# Designing a nanobody against a Streptomyces LexA DNA-binding domain protein

The target is a LexA repressor DNA-binding domain-containing protein from Streptomyces sp. L-9-10, possibly just one domain of it. Its site combines helical surfaces with neighboring loops and the chain's tail.

Target sequence: MPRGLSDEYLAFLSAVYVRVVEVGQRAPIQDLEQVTGTKQATLKGHLRAARQRGFLTKVEGKAGGQLTDKAHNILKRIQPGGTTAEDAR

Starting nanobody: EVQLVESGGGLVQPGGSLRLSCAASDYPFNLYTIGWYRQAPGKGREFVAAIAGGGKANYADSVKGRFTISRDNSKNTVYLQMNSLRAEDTAVYYCAASTYVRPDLYYWGQGTQVTVSS

Computed backbone of the complex, before any changes:
Amino acid sequence: MPRGLSDEYLAFLSAVYVRVVEVGQRAPIQDLEQVTGTKQATLKGHLRAARQRGFLTKVEGKAGGQLTDKAHNILKRIQPGGTTAEDAR
Amino acid sequence: EVQLVESGGGLVQPGGSLRLSCAASDYPFNLYTIGWYRQAPGKGREFVAAIAGGGKANYADSVKGRFTISRDNSKNTVYLQMNSLRAEDTAVYYCAASTYVRPDLYYWGQGTQVTVSS
Repeated sequence: MPRGLSDEYLAFLSAVYVRVVEVGQRAPIQDLEQVTGTKQATLKGHLRAARQRGFLTKVEGKAGGQLTDKAHNILKRIQPGGTTAEDAR
Repeated sequence: EVQLVESGGGLVQPGGSLRLSCAASDYPFNLYTIGWYRQAPGKGREFVAAIAGGGKANYADSVKGRFTISRDNSKNTVYLQMNSLRAEDTAVYYCAASTYVRPDLYYWGQGTQVTVSS
């Protein structure tokens, strides 16, 4: 059962959030709720923690941000890579 | 890296049912979309069903109405209930995990055999 606020969780959640914003959807937090199954109020707190703990940068006045080097380093360790369904043949 | 273990495969008569399970490593499970793919001899892997962390499911047309995918995030497990099985459903069934960040890349389990034969 995930604990919610580990470095690994926050880095991963930040990466999902950046991608959700990049896709250009109108309600990034609502979309993040659909993707993760975590309530919007909780996600807002988690994203604030991610910014405070140095995983996600802040964009003044709007949604988004960029992953920091700290987040990238954690993600390399926990997401080394996968294969496509075609290549898995 | 996420690790997946499938179980529940077996031999069943046409019209029968099986329930497959996919147990995942203790990771932020809810951040992964978990799906099932299948591979018959001599063919590529074919999408069967997938379920997002929030519970939204989608299915291949060939299994709609017969298969149901579900997840229990407290147990890090995804299930595939397969009803009204047909010979064409015979395949190795693979559990796969992907993320919204790289939705075309999958982490695969080892597979479980499903054989539908009279």

All structures and binding effects here are inferred by computation, not observed. Numbering runs sequentially along each chain rather than by an antibody scheme. Each candidate mutates the binder's best design so far and is compared with it.

1. What does L31I/Y32N do in CDR1? The predicted effect is negative, and the binder cannot be placed reliably. Its Leu31 had packed against target Tyr9, Phe12, Leu13 and Thr36, and its Tyr32 against Phe12. Branching nearer the backbone and losing a ring may both spoil the fit to this hydrophobic patch.

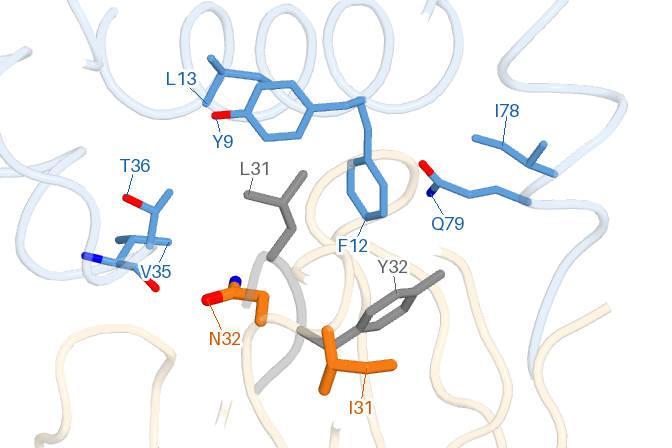
L31I/Y32N is laid onto the earlier pose near target Tyr9, Phe12 and Leu13, with old side chains gray, new ones orange and target residues blue. Only one of the repeated predictions is pictured each time, with dashes for its possible hydrogen bonds; some don't hold up in repeat predictions, and the text doesn't count them.

2. How does Y100R/Y106L fare in CDR3? Its predicted effect is negative, with no dependable pose. Binder Tyr100 had covered target Arg19, Val20, Val23 and Val35, while Tyr106 lay along Thr83 and Thr84. Arginine probably suits neither the valines nor the positive Arg19, though the second mutation may contribute.

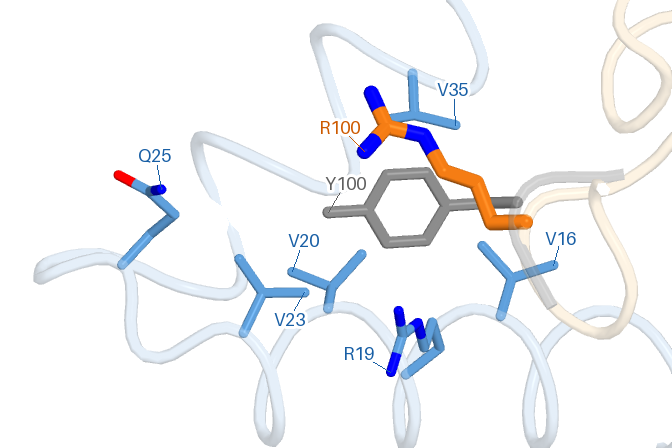
Y100R is shown with target Arg19, Val20, Val23 and Val35.

3. What follows from Y106H/Y107N in CDR3? The predicted effect is positive, and both mutations carry forward. Binder His106 keeps the backbone hydrogen bond to target Thr83 but stops packing on Thr84. Asn107 gives up tyrosine's bond to Gly81 and only grazes the tail, while binder Trp108 gains a bond to the Thr83 backbone. Smaller side chains may let the tail settle better.

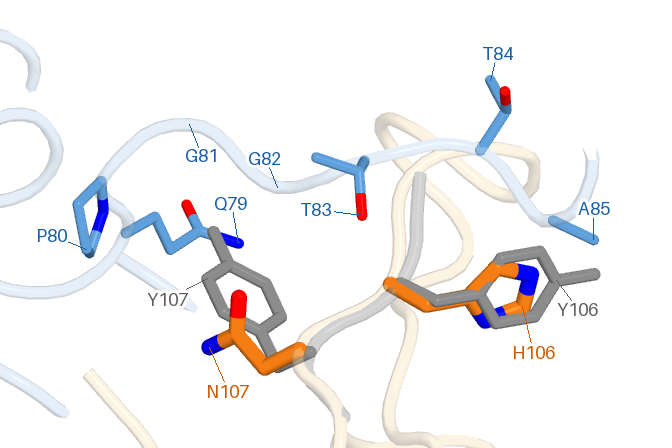
Y106H/Y107N is shown beside target Gln79 through Ala85.

4. What about G54H/D104S, in CDR2 and CDR3? The predicted effect is strongly negative, leaving the pose uncertain. Binder Gly54 had bonded backbone to backbone with target Gln34 and Val35, whereas Asp104 scarcely reached the tail. Such a close approach may leave no room for histidine.

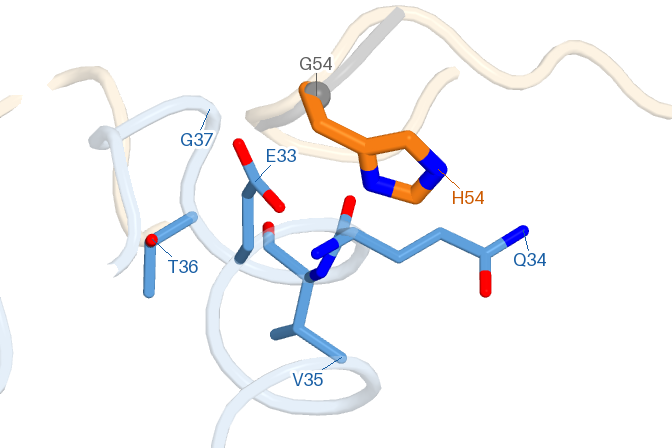
G54H is overlaid on the earlier pose beside target Gln34 and Val35.

5. How does L31F/A52P play out in CDR1 and CDR2? It has a negative predicted effect. Binder Phe31 reaches the same target residues as leucine, and Pro52, like alanine, only brushes the Val35 region. Binder Tyr100 gains target Val16, but Tyr32 loses Phe12, perhaps crowded out by the new ring.

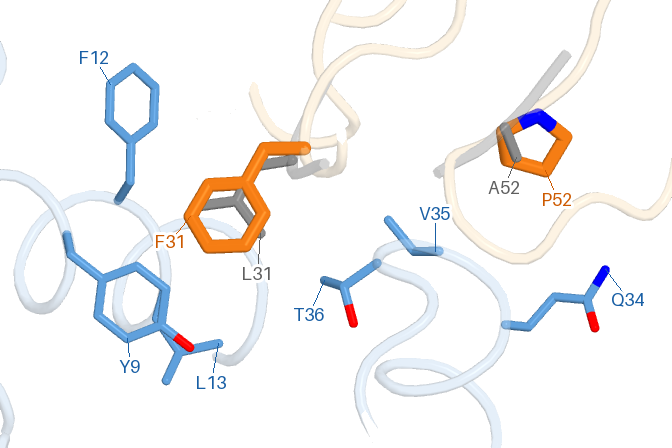
L31F/A52P is shown with target Tyr9, Phe12, Gln34 and Val35.

6. What comes of G54T/N107Y, in CDR2 and CDR3? A strongly negative effect is predicted, and no reliable pose emerges. Binder position 107 had only grazed the tail, whereas Gly54 held the backbone of target Gln34 and Val35. Branched threonine may obstruct that pairing or resist a bend that glycine allows.

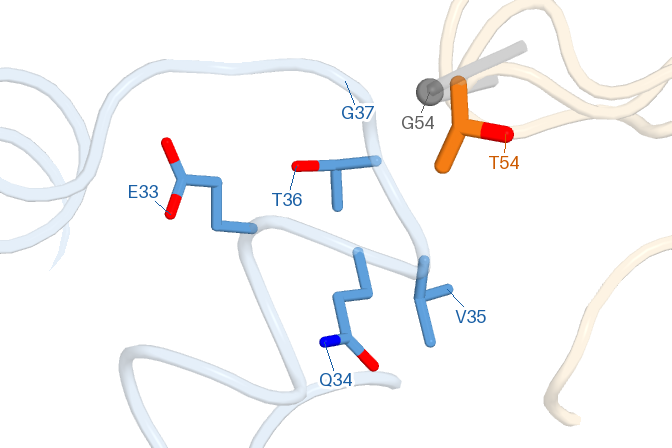
G54T is shown next to target Glu33 through Gly37.

7. And P28I/N107Y, in CDR1 and CDR3? Here the predicted effect is negative. Binder Ile28 packs on target Tyr9 and Phe12, as proline did. Tyr107 adds packing on Gln79 and Gly81 and a bond to the Gln79 backbone, but binder Trp108 loses its bond to the Thr83 backbone, possibly a poor trade. Because a pose survives with Tyr107, Thr54 looks the likelier problem in candidate 6.

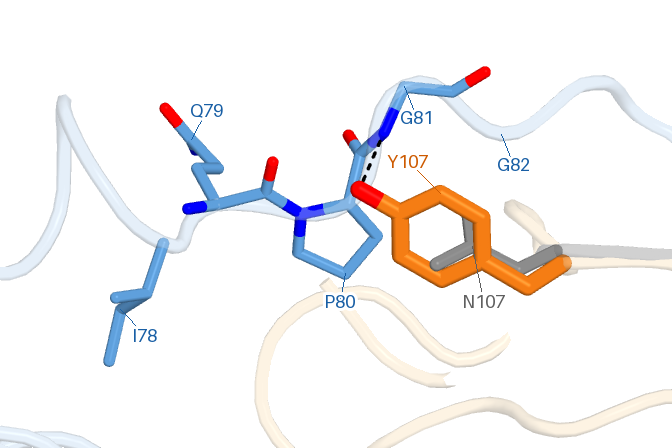
N107Y is shown with target Gln79, Pro80 and Gly81.

8. What does G53P/N107F bring to CDR2 and CDR3? The predicted effect is sharply negative, without a trustworthy pose. Binder Gly53 had formed a backbone bond with target Val35. Proline restricts the backbone and has no amide hydrogen to donate, making it a likelier cause than the ring at the lightly engaged position 107.

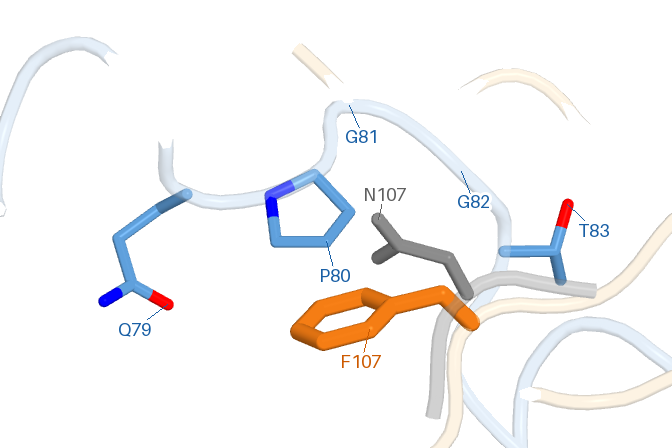
N107F is shown beside target Gln79 through Thr83.

9. How does Y27N/V101Y fare in CDR1 and CDR3? The predicted effect is strongly positive, and this becomes the best design so far. Binder Val101 had touched target Ala15 and Val16; Tyr101 also reaches Phe12 and Arg19, and neighboring Tyr100 gains Val16. Position 27 merely loses a glancing contact with target Ser6. Broader coverage of the helix probably explains the gain, though neither mutation is tested alone.

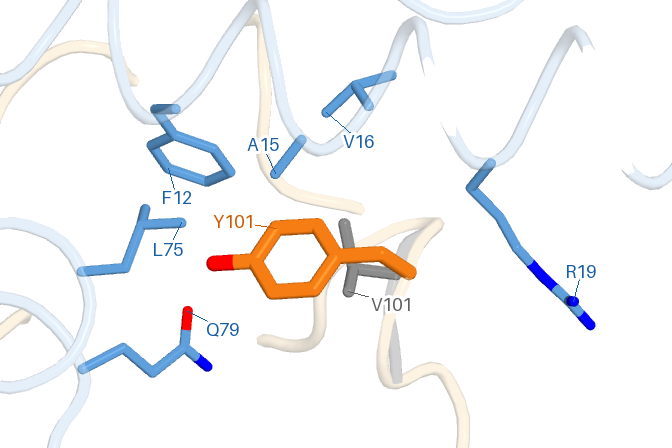
V101Y is shown with target Phe12, Ala15, Val16 and Arg19.

10. What happens with G54D/Y101R, in CDR2 and CDR3? Its predicted effect is heavily negative, and the pose becomes unreliable. Aspartate adds bulk and charge where binder Gly54 met the target backbone. Arginine replaces the ring covering target Phe12, Ala15 and Val16 and may repel Arg19. Either could be enough.

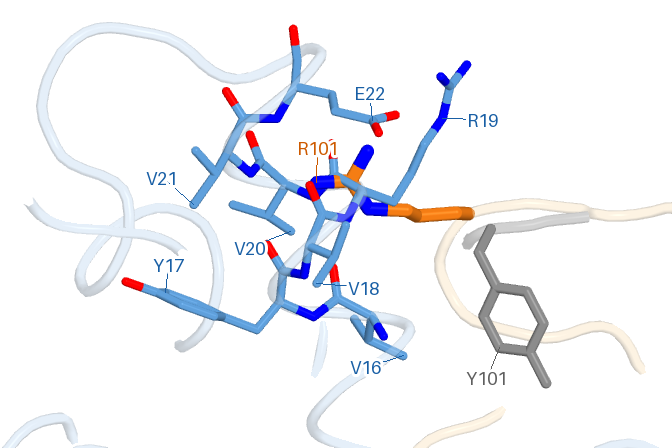
Y101R is placed on the earlier pose near target Val16, Arg19 and Val20.

11. What is the result of P28M/Y100L, in CDR1 and CDR3? A large negative effect is predicted. Binder Met28 keeps proline's contacts and adds target Glu8, but Leu100 no longer reaches Val23 or Val35. Binder Tyr101 leaves Val16 and Arg19 for Leu75, and Glu1 loses Pro80. Leucine is hydrophobic but seems too short to span this surface.

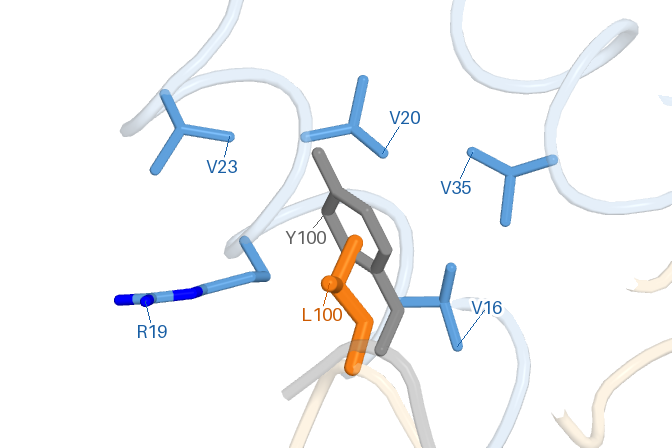
Y100L is shown with target Val16, Arg19, Val20, Val23 and Val35.

12. Where does P28F/A52T, in CDR1 and CDR2, lead? The predicted effect is about neutral, and the pair is not kept. Binder Phe28 adds target Glu8 to Tyr9 and Phe12, Thr52 just skims Gln34 and Val35, and Tyr100 loses Val16. Position 28 evidently has room for a ring, with no clear benefit.

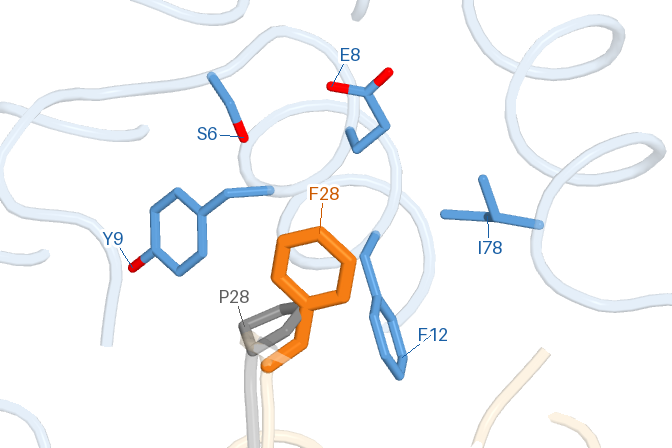
P28F is shown near target Glu8, Tyr9 and Phe12.

13. What does N30Y/Y101K do in CDR1 and CDR3? The predicted effect is strongly negative, with no convincing placement. Binder Asn30 had hydrogen-bonded to target Thr38 and the Thr36 backbone, a geometry that bulky tyrosine is unlikely to reproduce. Lysine at 101 removes the ring and puts positive charge near target Arg19.

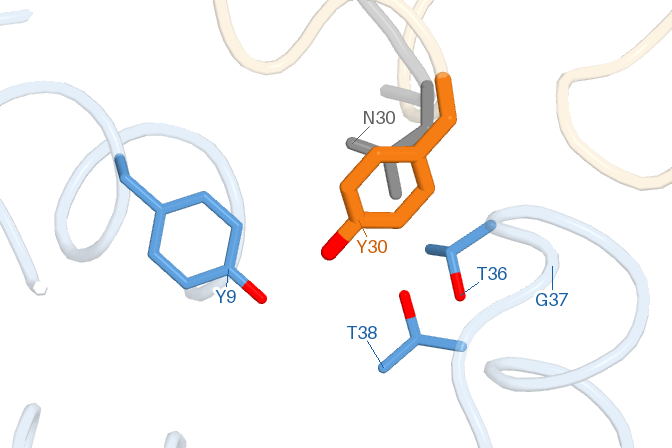
N30Y is laid onto the earlier pose beside target Thr36, Gly37 and Thr38.

14. How about P28A/R102Q, in CDR1 and CDR3? The predicted effect is positive, so both mutations are kept. Binder Ala28 retains target Phe12 but loses Tyr9, and Gln102 gives up arginine's bond to the Gln79 backbone. These losses do not explain the gain. In the resulting design, binder Tyr101 bonds to Gln79, which may compensate.

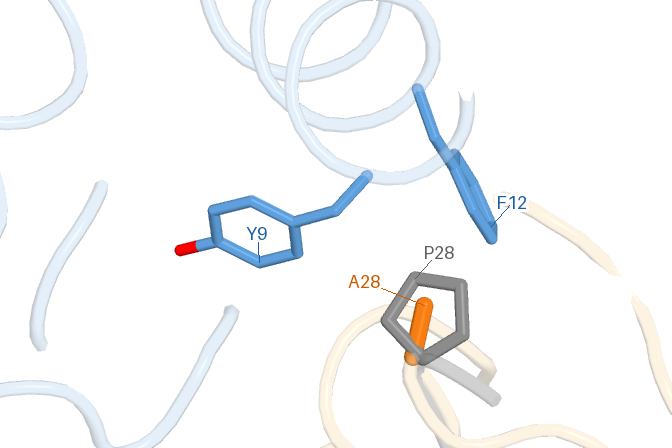
P28A is shown with target Tyr9 and Phe12.

15. What follows from Y32M/T99H, in CDR1 and CDR3? It has a strongly negative predicted effect and yields no reliable pose. Binder Tyr32 and Thr99 had both packed on target Phe12. Removing one ring and inserting another probably disturbs the snug fit around it.

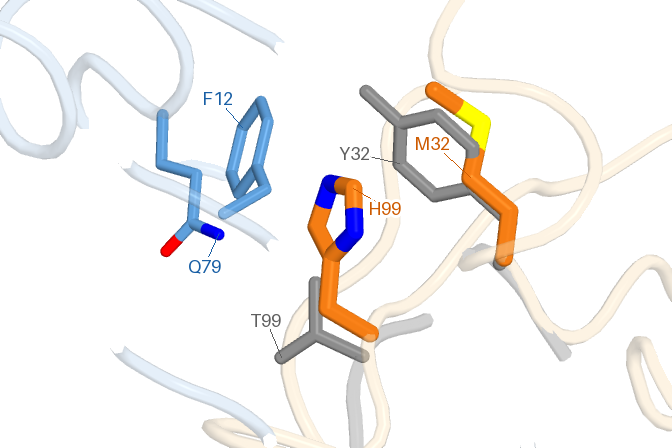
Y32M/T99H is shown with target Phe12 and Gln79.

16. What comes of Y101V/H106Y, two CDR3 reversions? The predicted effect is strongly negative. Binder Val101 keeps target Ala15 and Val16 but loses Phe12, Arg19 and the Gln79 bond, while Tyr106 preserves the backbone bond to Thr83. Binder Tyr100 also loses Val16, and Gly54 its bond to Val35. Together with candidate 9, this points to the value of tyrosine at 101.

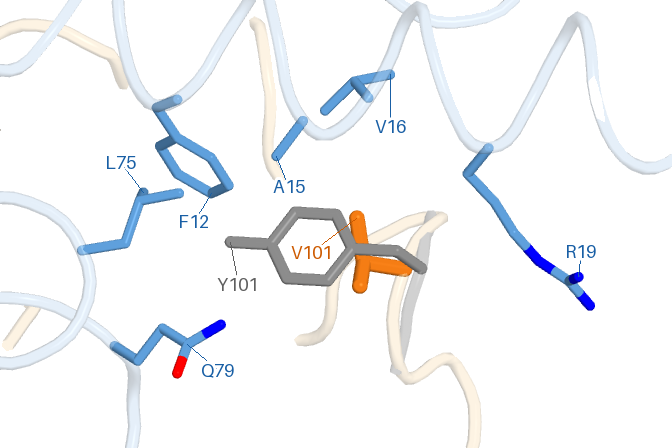
Y101V is shown with target Phe12, Val16, Arg19 and Gln79.

17. How does N30K/Y32D fare in CDR1? A large negative effect is predicted, and the pose is uncertain. Long lysine probably cannot copy binder Asn30's bonds to target Thr36 and Thr38, while aspartate puts a charge where Tyr32 packed against nonpolar Phe12.

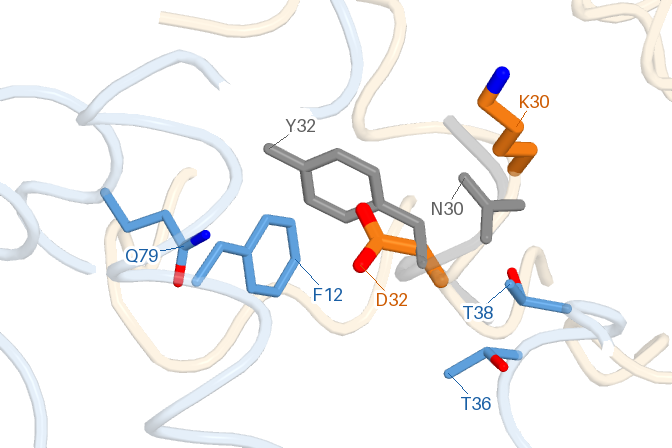
N30K/Y32D is overlaid on the earlier pose near target Phe12, Thr36 and Thr38.

18. What does Y32F/Y100I do in CDR1 and CDR3? The predicted effect is strongly negative. Binder Phe32 still packs on target Phe12. Ile100 gains a bond from its backbone to Arg19 but loses Val20, Val23 and Val35, and binder Tyr101 shifts from Phe12, Val16 and Arg19 to Leu67 and Leu75. The echo of candidate 11 suggests that Tyr100 also holds its neighbor in place.

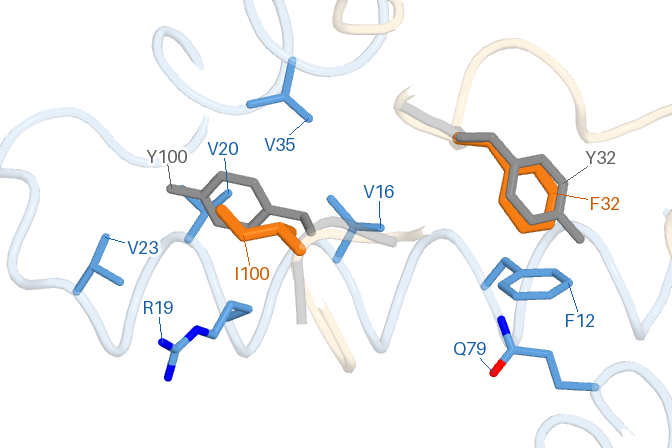
Y32F/Y100I is shown with target Phe12, Val16, Arg19, Val20, Val23 and Val35.

Candidate 14 is the best overall, carrying Y27N/P28A/V101Y/R102Q/Y106H/Y107N. Its predicted binding is far better than the starting design's, and its interface is modelled with confidence.

Final nanobody: EVQLVESGGGLVQPGGSLRLSCAASDNAFNLYTIGWYRQAPGKGREFVAAIAGGGKANYADSVKGRFTISRDNSKNTVYLQMNSLRAEDTAVYYCAASTYYQPDLHNWGQGTQVTVSS

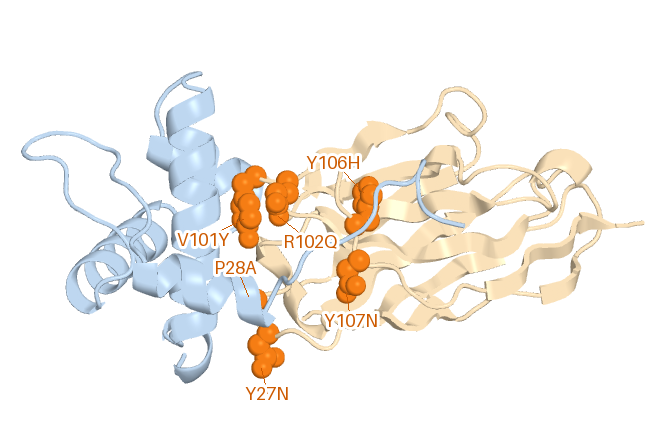
The final complex shows the target in pale blue, the binder in pale orange and the side chains that differ from the start as orange spheres.

The predictions favor a binder that covers the target's hydrophobic helical face. Tyrosines at binder positions 100 and 101 span Phe12, Ala15, Val16, Arg19, Val20, Val23 and Val35, while Leu31, Tyr32 and Thr99 close around Phe12. Alongside, compact, polar Asn30 bonds to target Thr36 and Thr38, and glycines at 53 and 54 allow backbone pairing with Gln34 and Val35. The target's tail is held by the backbone of binder His106 and by framework residues, notably Trp108. Small side chains suffice at binder positions 28 and 107.

With the caution that mutations always come in pairs, the predictions argue against aliphatic or positively charged residues at binder positions 100 and 101, replacing either CDR2 glycine, enlarging Asn30, or reshaping the packing around target Phe12. Extra contacts at the edges do not by themselves improve predicted binding.